Engineer: The target is a Mur ligase C-terminal domain-containing protein from the Parcubacteria group, possibly a single domain of it: MIRKPFTVLIDYAPEPASLQALYDLTDTISHERIIHVFGSAGGGRDVARRPLLGKIAGTHANIAIVTNEDPYDDDPMKIINQVAQGVVNVGRLHDQEDLFRVFDRREAIRLAISKAKADDLVLITGKACEQWIMGPLGTKQPWDDRRVARQELERLGVLST

The starting minibinder is: MIVPFRGVRVTMIVDGDRLRVEVEKDDPDQPVEVSVTELPDFFLVEIVFENGSIIVPVLPDNH

Backbone model:
Amino acid sequence: MIRKPFTVLIDYAPEPASLQALYDLTDTISHERIIHVFGSAGGGRDVARRPLLGKIAGTHANIAIVTNEDPYDDDPMKIINQVAQGVVNVGRLHDQEDLFRVFDRREAIRLAISKAKADDLVLITGKACEQWIMGPLGTKQPWDDRRVARQELERLGVLST
Amino acid sequence: MIVPFRGVRVTMIVDGDRLRVEVEKDDPDQPVEVSVTELPDFFLVEIVFENGSIIVPVLPDNH
């Protein structure tokens, strides 16, 4: 009996080309399914990337969880919905089955970890080691994808004991 | 087990309740940091690259 855990990969890949390159590199990591937590930025960044990021995830992931990243003065749910529309347009993943729209980034990471099975790859992109979620009017929320994922994995271990 | 990613191979070897981690790099100057946290039921192995991280929960053989 093999008790192989899942792998969490945290990376940047904020643009379609870099996300596609990252997906190509995931072939080097043994995995059954990919569960992808991602979003896109606001604040004057190229809006056209939103559905393209969604298309790439919708093509390659088995579960897509679209969440907040750095909205700045833009409506975070509008960004999430634009990215998710790119996922929907591929025709593989379906809302509330294997596509989820989760505003709170910690809850999105928790959901991904809760759905992960042995040999899955949990992919978290868009922020890498960035220390903030950038919000409206120059506000920023302390953040670290690595720390949050670590905390949610530690919580899982405590609950299983 | 071996996690190969971006020219780095991290080998995690479990021997009972002990863990050994070995790192091999194609480019010896590539910055890579590895840390291990021991939890009641498993180890968390974290591999930090310049622009990202891999986190693997690793189970002991005999607990």
């Amino acid at each position: 009996m093999i008790r192989k855990p899942f792998t969490v990969l945290i990376d940047y890949a904020p643009e379609p080309a870099s996300l596609q390159a990252l997906y190509d590199l995931t072939d080097t990591i043994s995995h059954e399914r990919i569960i992808h937590v991602f979003g896109s930025a606001g604040g004057g960044r190229d809006v056209a990337r939103r559905p393209l990021l969604g298309k790439i995830a919708g093509t390659h992931a088995n579960i897509a969880i679209v969440t907040n990243e750095d909205p700045y003065d833009d409506d975070p749910m509008k960004i999430i919905n634009q990215v998710a529309q790119g996922v929907v347009n591929v025709g593989r993943l379906h809302d509330q089955e294997d596509l989820f729209r989760v505003f709170d980034r910690r809850e999105a990471i928790r959901l991904a970890i809760s759905k992960a099975k042995a040999d899955d790859l949990v992919l978290i992109t868009g922020k890498a080691c960035e220390q903030w979620i950038m919000g409206p009017l120059g506000t920023k929320q302390p953040w670290d994808d690595r720390r949050v994922a670590r905390q949610e994995l530690e919580r899982l271990g405590v609950l299983s004991t | 087990m071996i996690v190969p990613f971006r020219g780095v191979r991290v080998t995690m070897i479990v021997d009972g309740d002990r863990l050994r981690v070995e790192v091999e790099k194609d480019d010896p100057d590539q910055p890579v940091e590895v840390s291990v946290t021991e939890l009641p039921d498993f180890f968390l192995v974290e591999i930090v690259f310049e622009n990202g991280s891999i986190i693997v929960p690793v189970l002991p053989d005999n607990h």

What does the site look like?

Analyst: The binder pairs with a target strand around V8 to I10. Binder F5 lies among target L9, L22, L25 and I29, while binder R6 forms a salt bridge with target D11. Along a target helix, binder E46 pairs with R146 and R150, and binder L44 meets L153 and E154. All structures and outcomes here are predicted, not measured.

Engineer: Each mutant builds on the incumbent, the best design so far. What about binder swaps E46->D/S53->W/I54->Y?

Analyst: They are predicted to impair binding. The shorter D46 keeps target R150 but loses R146. W53 retains serine's contacts, and Y54 reaches beyond target L9 to T7 and I29. No single swap can be blamed.

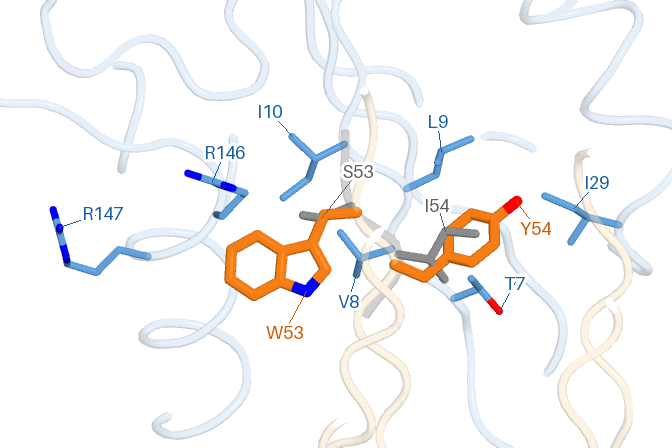
S53->W/I54->Y near target L9, I10 and R146, with old side chains gray, new ones orange and target residues blue. Dashes in these pictures mark polar contacts in a single prediction; the text follows the consensus of the predictions, so the two can differ.

Engineer: And P4->E/F5->L/L39->G?

Analyst: The calculation disfavors it. L5 misses target L22 and I29, G39 gives up target E154, and E4 keeps only the backbone hydrogen bond to target T28. Reduced packing may be the cost.

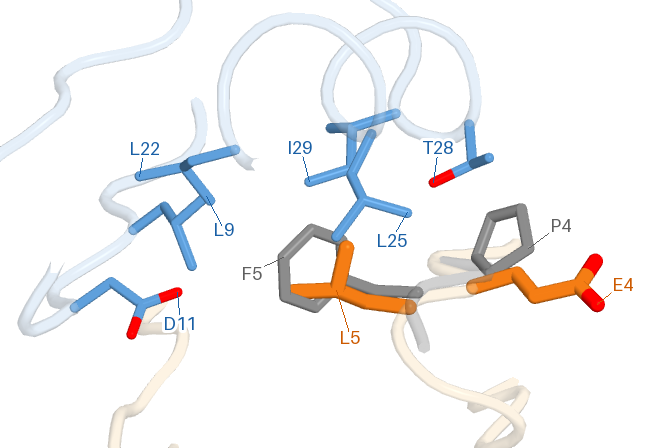
F5->L/P4->E beside target L9, L22, L25, T28 and I29.

Engineer: What about P4->E alone?

Analyst: It is predicted to improve binding and becomes the incumbent. The backbone bond to target T28 survives without proline's packing. Binder M1 gains target P5, while binder E46 loses target R146, so the contacts offer no clear explanation.

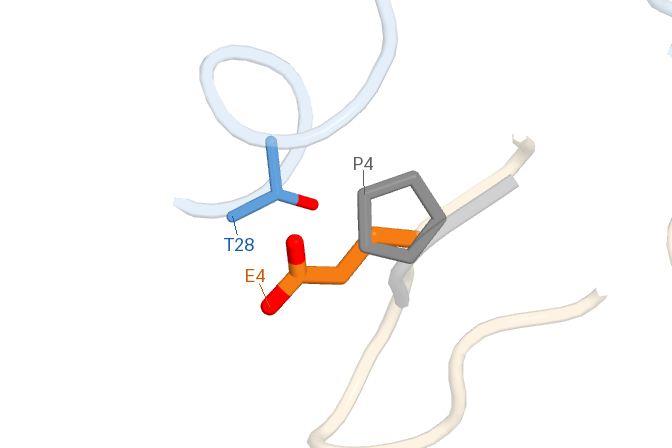
P4->E beside target T28.

Engineer: How does F5->I/R6->S/F42->L fare?

Analyst: It is predicted to be very damaging. I5 loses target L9, S6 cannot form the salt bridge to target D11, and binder E4 lets go of target T28. L42, like the phenylalanine, only grazes the target.

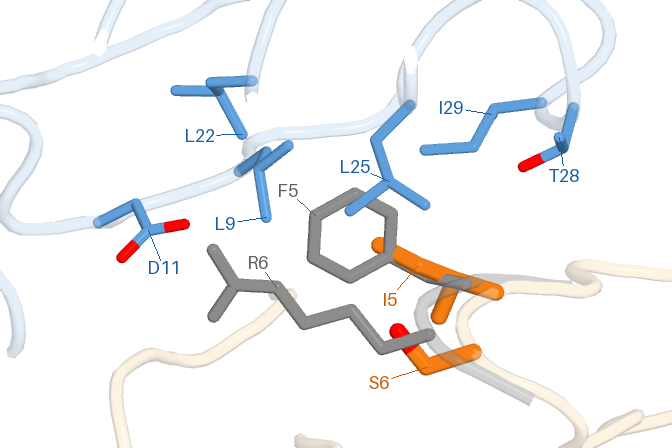
F5->I/R6->S with target L9, D11, L25 and I29.

Engineer: And P57->A?

Analyst: The calculation favors it, and it is carried forward. Proline only brushes target P5, F6 and L153, and alanine just F6, but the pose shifts. Binder I54 replaces S53 in pairing with target I10, binder S53 bonds to target D11, and binder E46 regains target R146. Proline lacks a backbone NH, so removing it may let the strand pair differently.

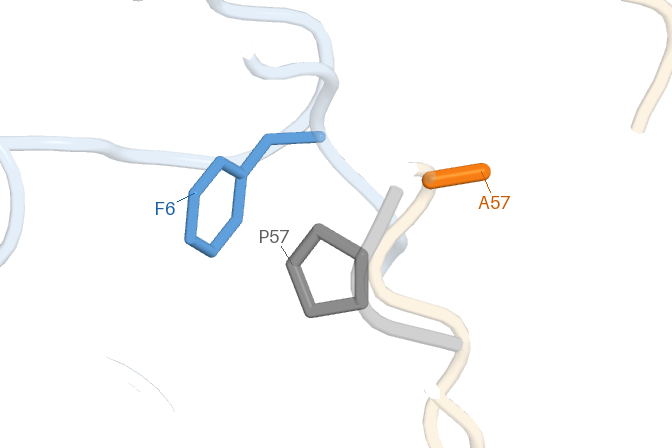
P57->A near target F6, with the old binder laid onto the new pose.

Engineer: What does E4->Y do?

Analyst: It is predicted to impair binding severely. Tyrosine keeps the bond to target T28 and adds packing there, but the pose shifts, target I10 pairs with binder S53 again, and the salt bridge to target R146 goes. That rearrangement may outweigh the local gain.

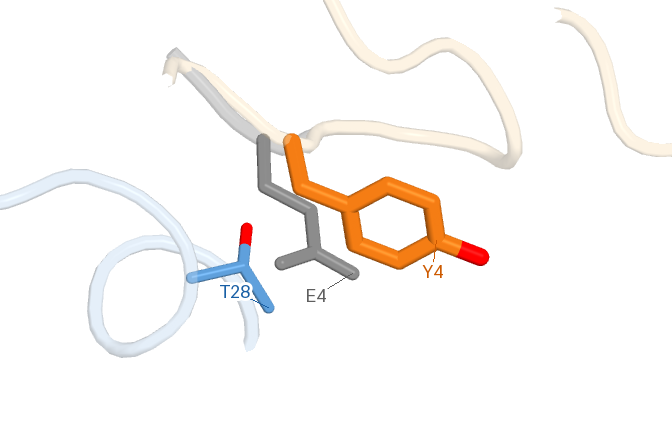
E4->Y beside target T28.

Engineer: And I55->S?

Analyst: It is strongly disfavored by the calculation. Nonpolar contact with target L9 gives way to a backbone bond with V8, and in the shifted pose binder I54 loses target I10 and R146. A hydrophobic side chain probably helps seat this strand.

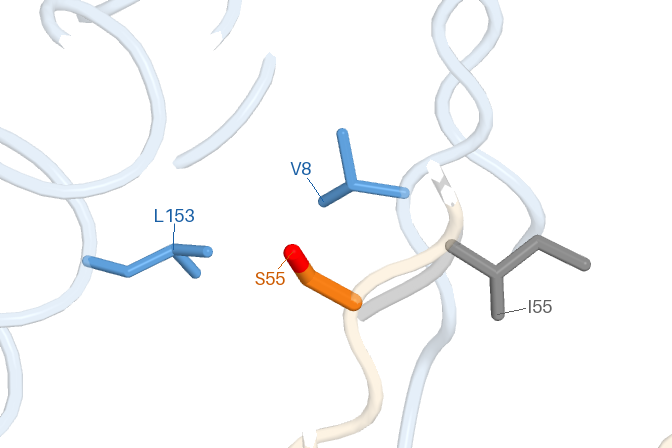
I55->S near target V8 and L153, with the old binder laid onto the new pose.

Engineer: What happens with F5->L/E46->I/P60->M?

Analyst: This mutant is predicted to be very damaging. L5 keeps only target L25, and uncharged I46 forfeits the salt bridges to target R146 and R150. M60 skims target I2 and P5, whereas proline rests against R3 through P5. Any of these could matter.

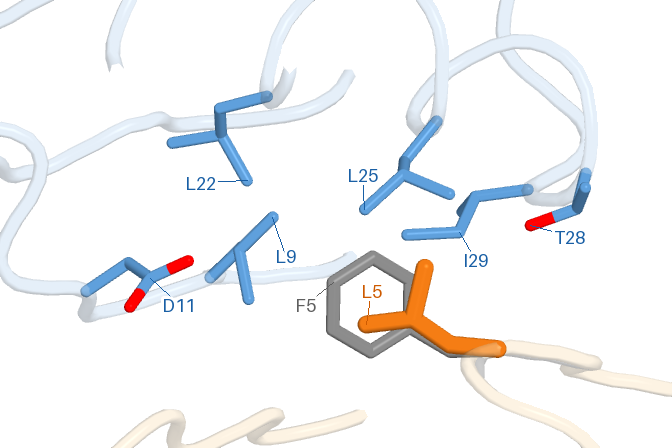
F5->L with target L9, L25 and I29.

Engineer: And M1->I?

Analyst: The calculation strongly disfavors it. Isoleucine keeps target P5 and adds target I2, but the pose moves and binder I54 surrenders target I10 to binder S53. As with E4->Y, the altered strand pairing may be responsible.

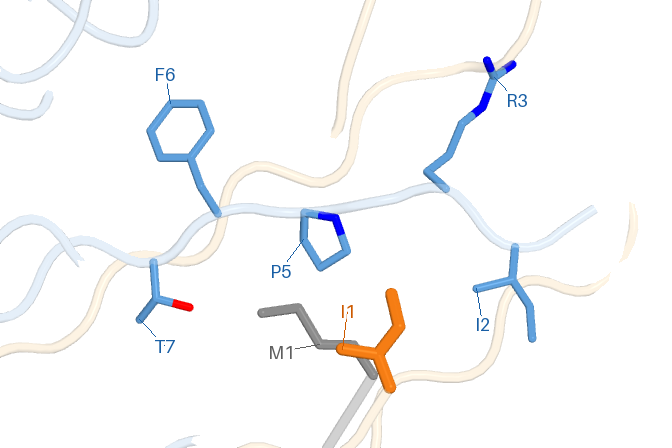
M1->I near target I2 and P5.

Engineer: How about E4->Q?

Analyst: It is predicted to be tolerated, with no real change, so the incumbent stays. The backbone bond to target T28 persists, suggesting that the charge is dispensable.

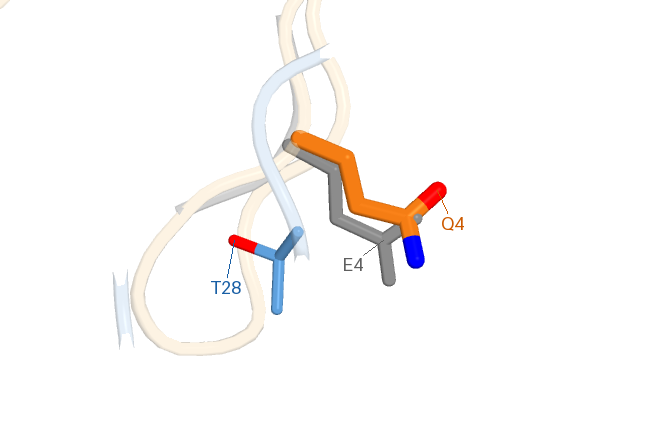
E4->Q beside target T28.

Engineer: And E4->T/T37->E/F42->K?

Analyst: The combination is predicted to be advantageous and becomes the incumbent. T4 keeps the bond to target T28. Where threonine grazes target E154, E37 lies against it and forms a salt bridge with target R150, despite the nearby like charge. K42 trades contact with target G157 for hydrogen bonds to the backbone of L153 and L156. Lysine plausibly suits the exposed carbonyls at this helix end, though this mutant cannot apportion credit.

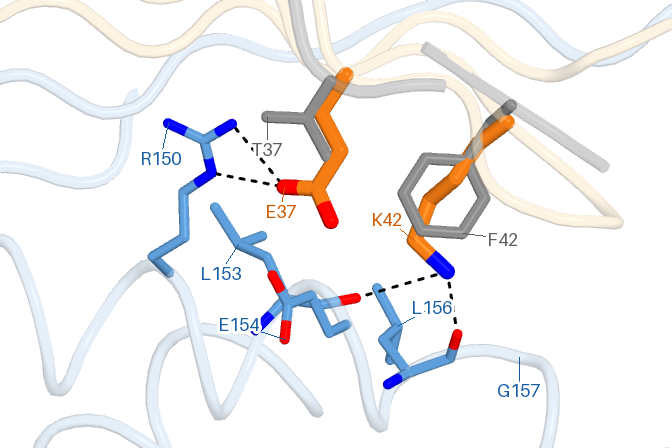
F42->K/T37->E with target R150, L153, E154 and L156.

Engineer: What does F5->G do?

Analyst: It is predicted to impair binding greatly. With no side chain, the position abandons target L9, L25 and I29, presumably leaving that hydrophobic patch uncovered.

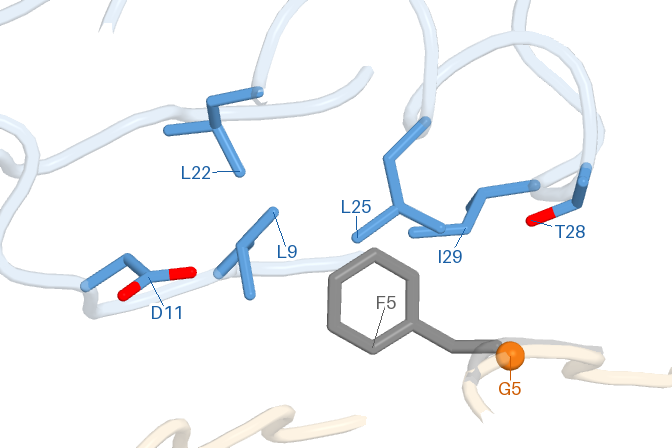
F5->G with target L9, L25 and I29.

Engineer: And F5->L alone?

Analyst: That is also strongly disfavored by the calculation. Leucine holds target L25 and I29, but both it and binder I55 lose target L9. The patch seems to need the ring's breadth as well as its hydrophobicity.

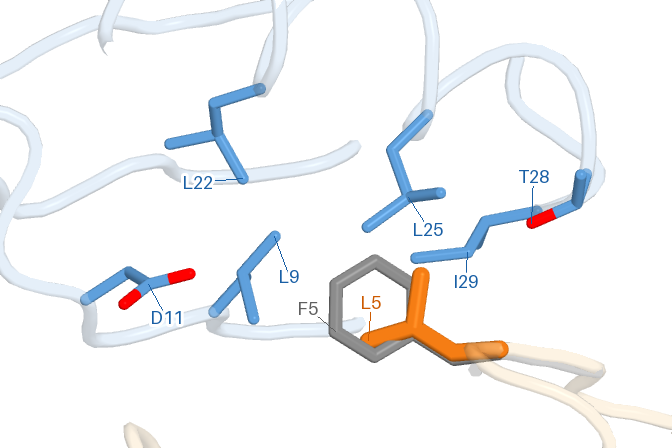
F5->L beside target L9, L25 and I29.

Engineer: How does R6->P/L44->M/E46->L fare?

Analyst: It is predicted to be highly damaging. P6 touches target L25 and L46 touches target R146, but their predecessors' salt bridges vanish. M44 adds target E154, while binder F5 loses target L9 and I29. The new contacts apparently cannot compensate.

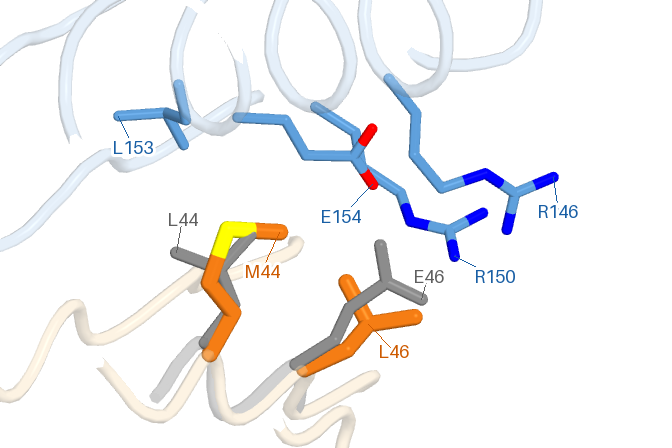
L44->M/E46->L with target R146, R150, L153 and E154.

Engineer: And L44->V?

Analyst: The calculation disfavors it. Valine meets target R150 instead of L153, and binder V56 loses that leucine too. The shorter side chain probably lacks the reach to complete this nonpolar cluster.

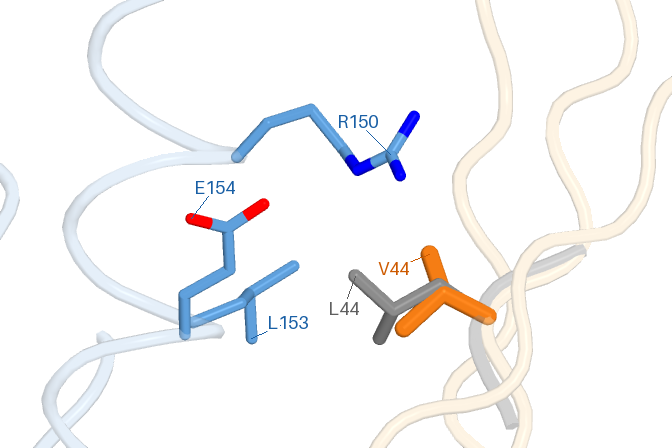
L44->V near target R150, L153 and E154.

Engineer: What about S53->M?

Analyst: It is predicted to impair binding. Methionine leans on target L9 and D11 but loses serine's hydrogen bond to D11. Salt bridges from binder R6 to target D11 and binder E46 to target R150 also go. A small polar group seems better suited here.

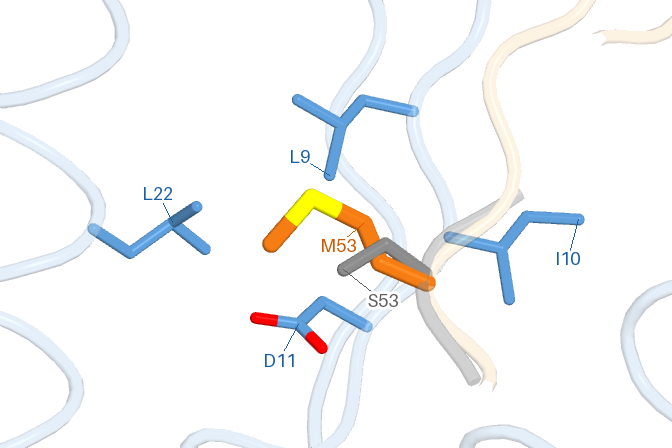
S53->M near target L9 and D11.

Engineer: And K42->F?

Analyst: This reversal is predicted to be very damaging. Phenylalanine touches target G157 but cannot hydrogen-bond to the backbone of L153 and L156. The pose shifts, and binder E46 loses target R146. This isolates lysine's value in the incumbent.

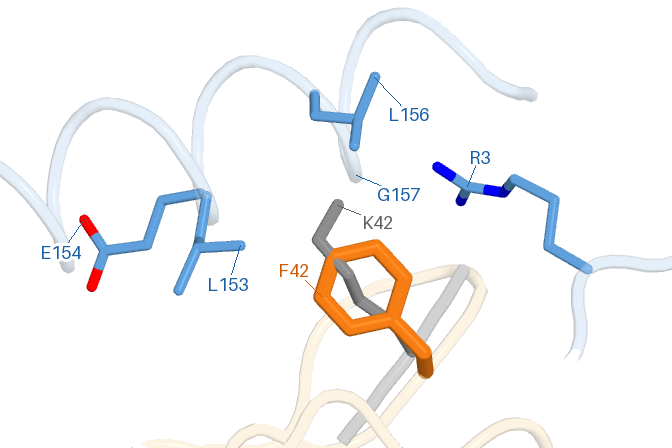
K42->F with target L153, L156 and G157.

Engineer: What does E46->D do alone?

Analyst: It is predicted to be tolerated, about level with the incumbent, which stays. Aspartate loses packing against target R146 but keeps the salt bridges to R146 and R150, so charge appears to matter more than length.

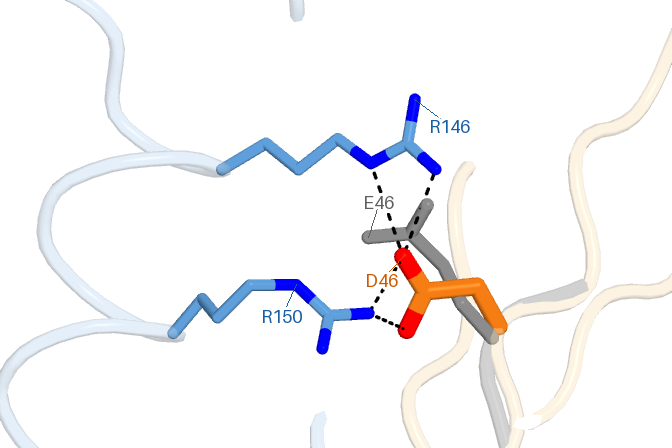
E46->D with target R146 and R150.

Engineer: Which design comes out best overall?

Analyst: The one carrying P4->T/T37->E/F42->K/P57->A. It is predicted to bind far better than the start, with a confidently modelled interface: MIVTFRGVRVTMIVDGDRLRVEVEKDDPDQPVEVSVEELPDKFLVEIVFENGSIIVAVLPDNH

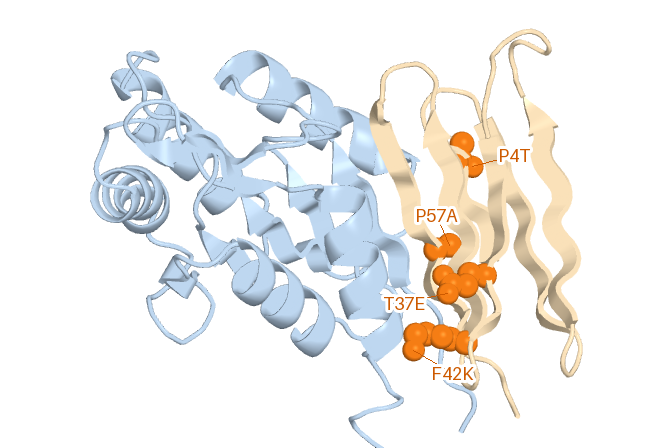
The whole final complex, with the target pale blue, the binder pale orange and side chains that differ from the start as orange spheres.

Engineer: What does this target want from a binder?

Analyst: The predictions favor a strand in which binder I54, V56 and V58 pair with the backbone of target I10, V8 and F6, with alanine rather than proline at binder position 57. Around it they favor hydrophobic cover: binder F5 over target L9, L25 and I29, binder I55 on target L9, and binder L44 on target L153.

Among polar contacts, they favor binder K42 at the target's helix end, an acid at binder 46 facing target R146 and R150, and a small hydrogen-bonding residue at binder 53 beside target D11. Binder R6 and E37 add salt bridges, though neither is swapped alone. Binder position 4 bonds through backbone and accepts glutamate, glutamine or threonine.

On the binder, the predictions argue against shrinking F5 or L44, putting serine at 55, and replacing polar partners with nonpolar ones. They also disfavor tyrosine at 4 and isoleucine at 1, which add local contact but disturb the strand pairing.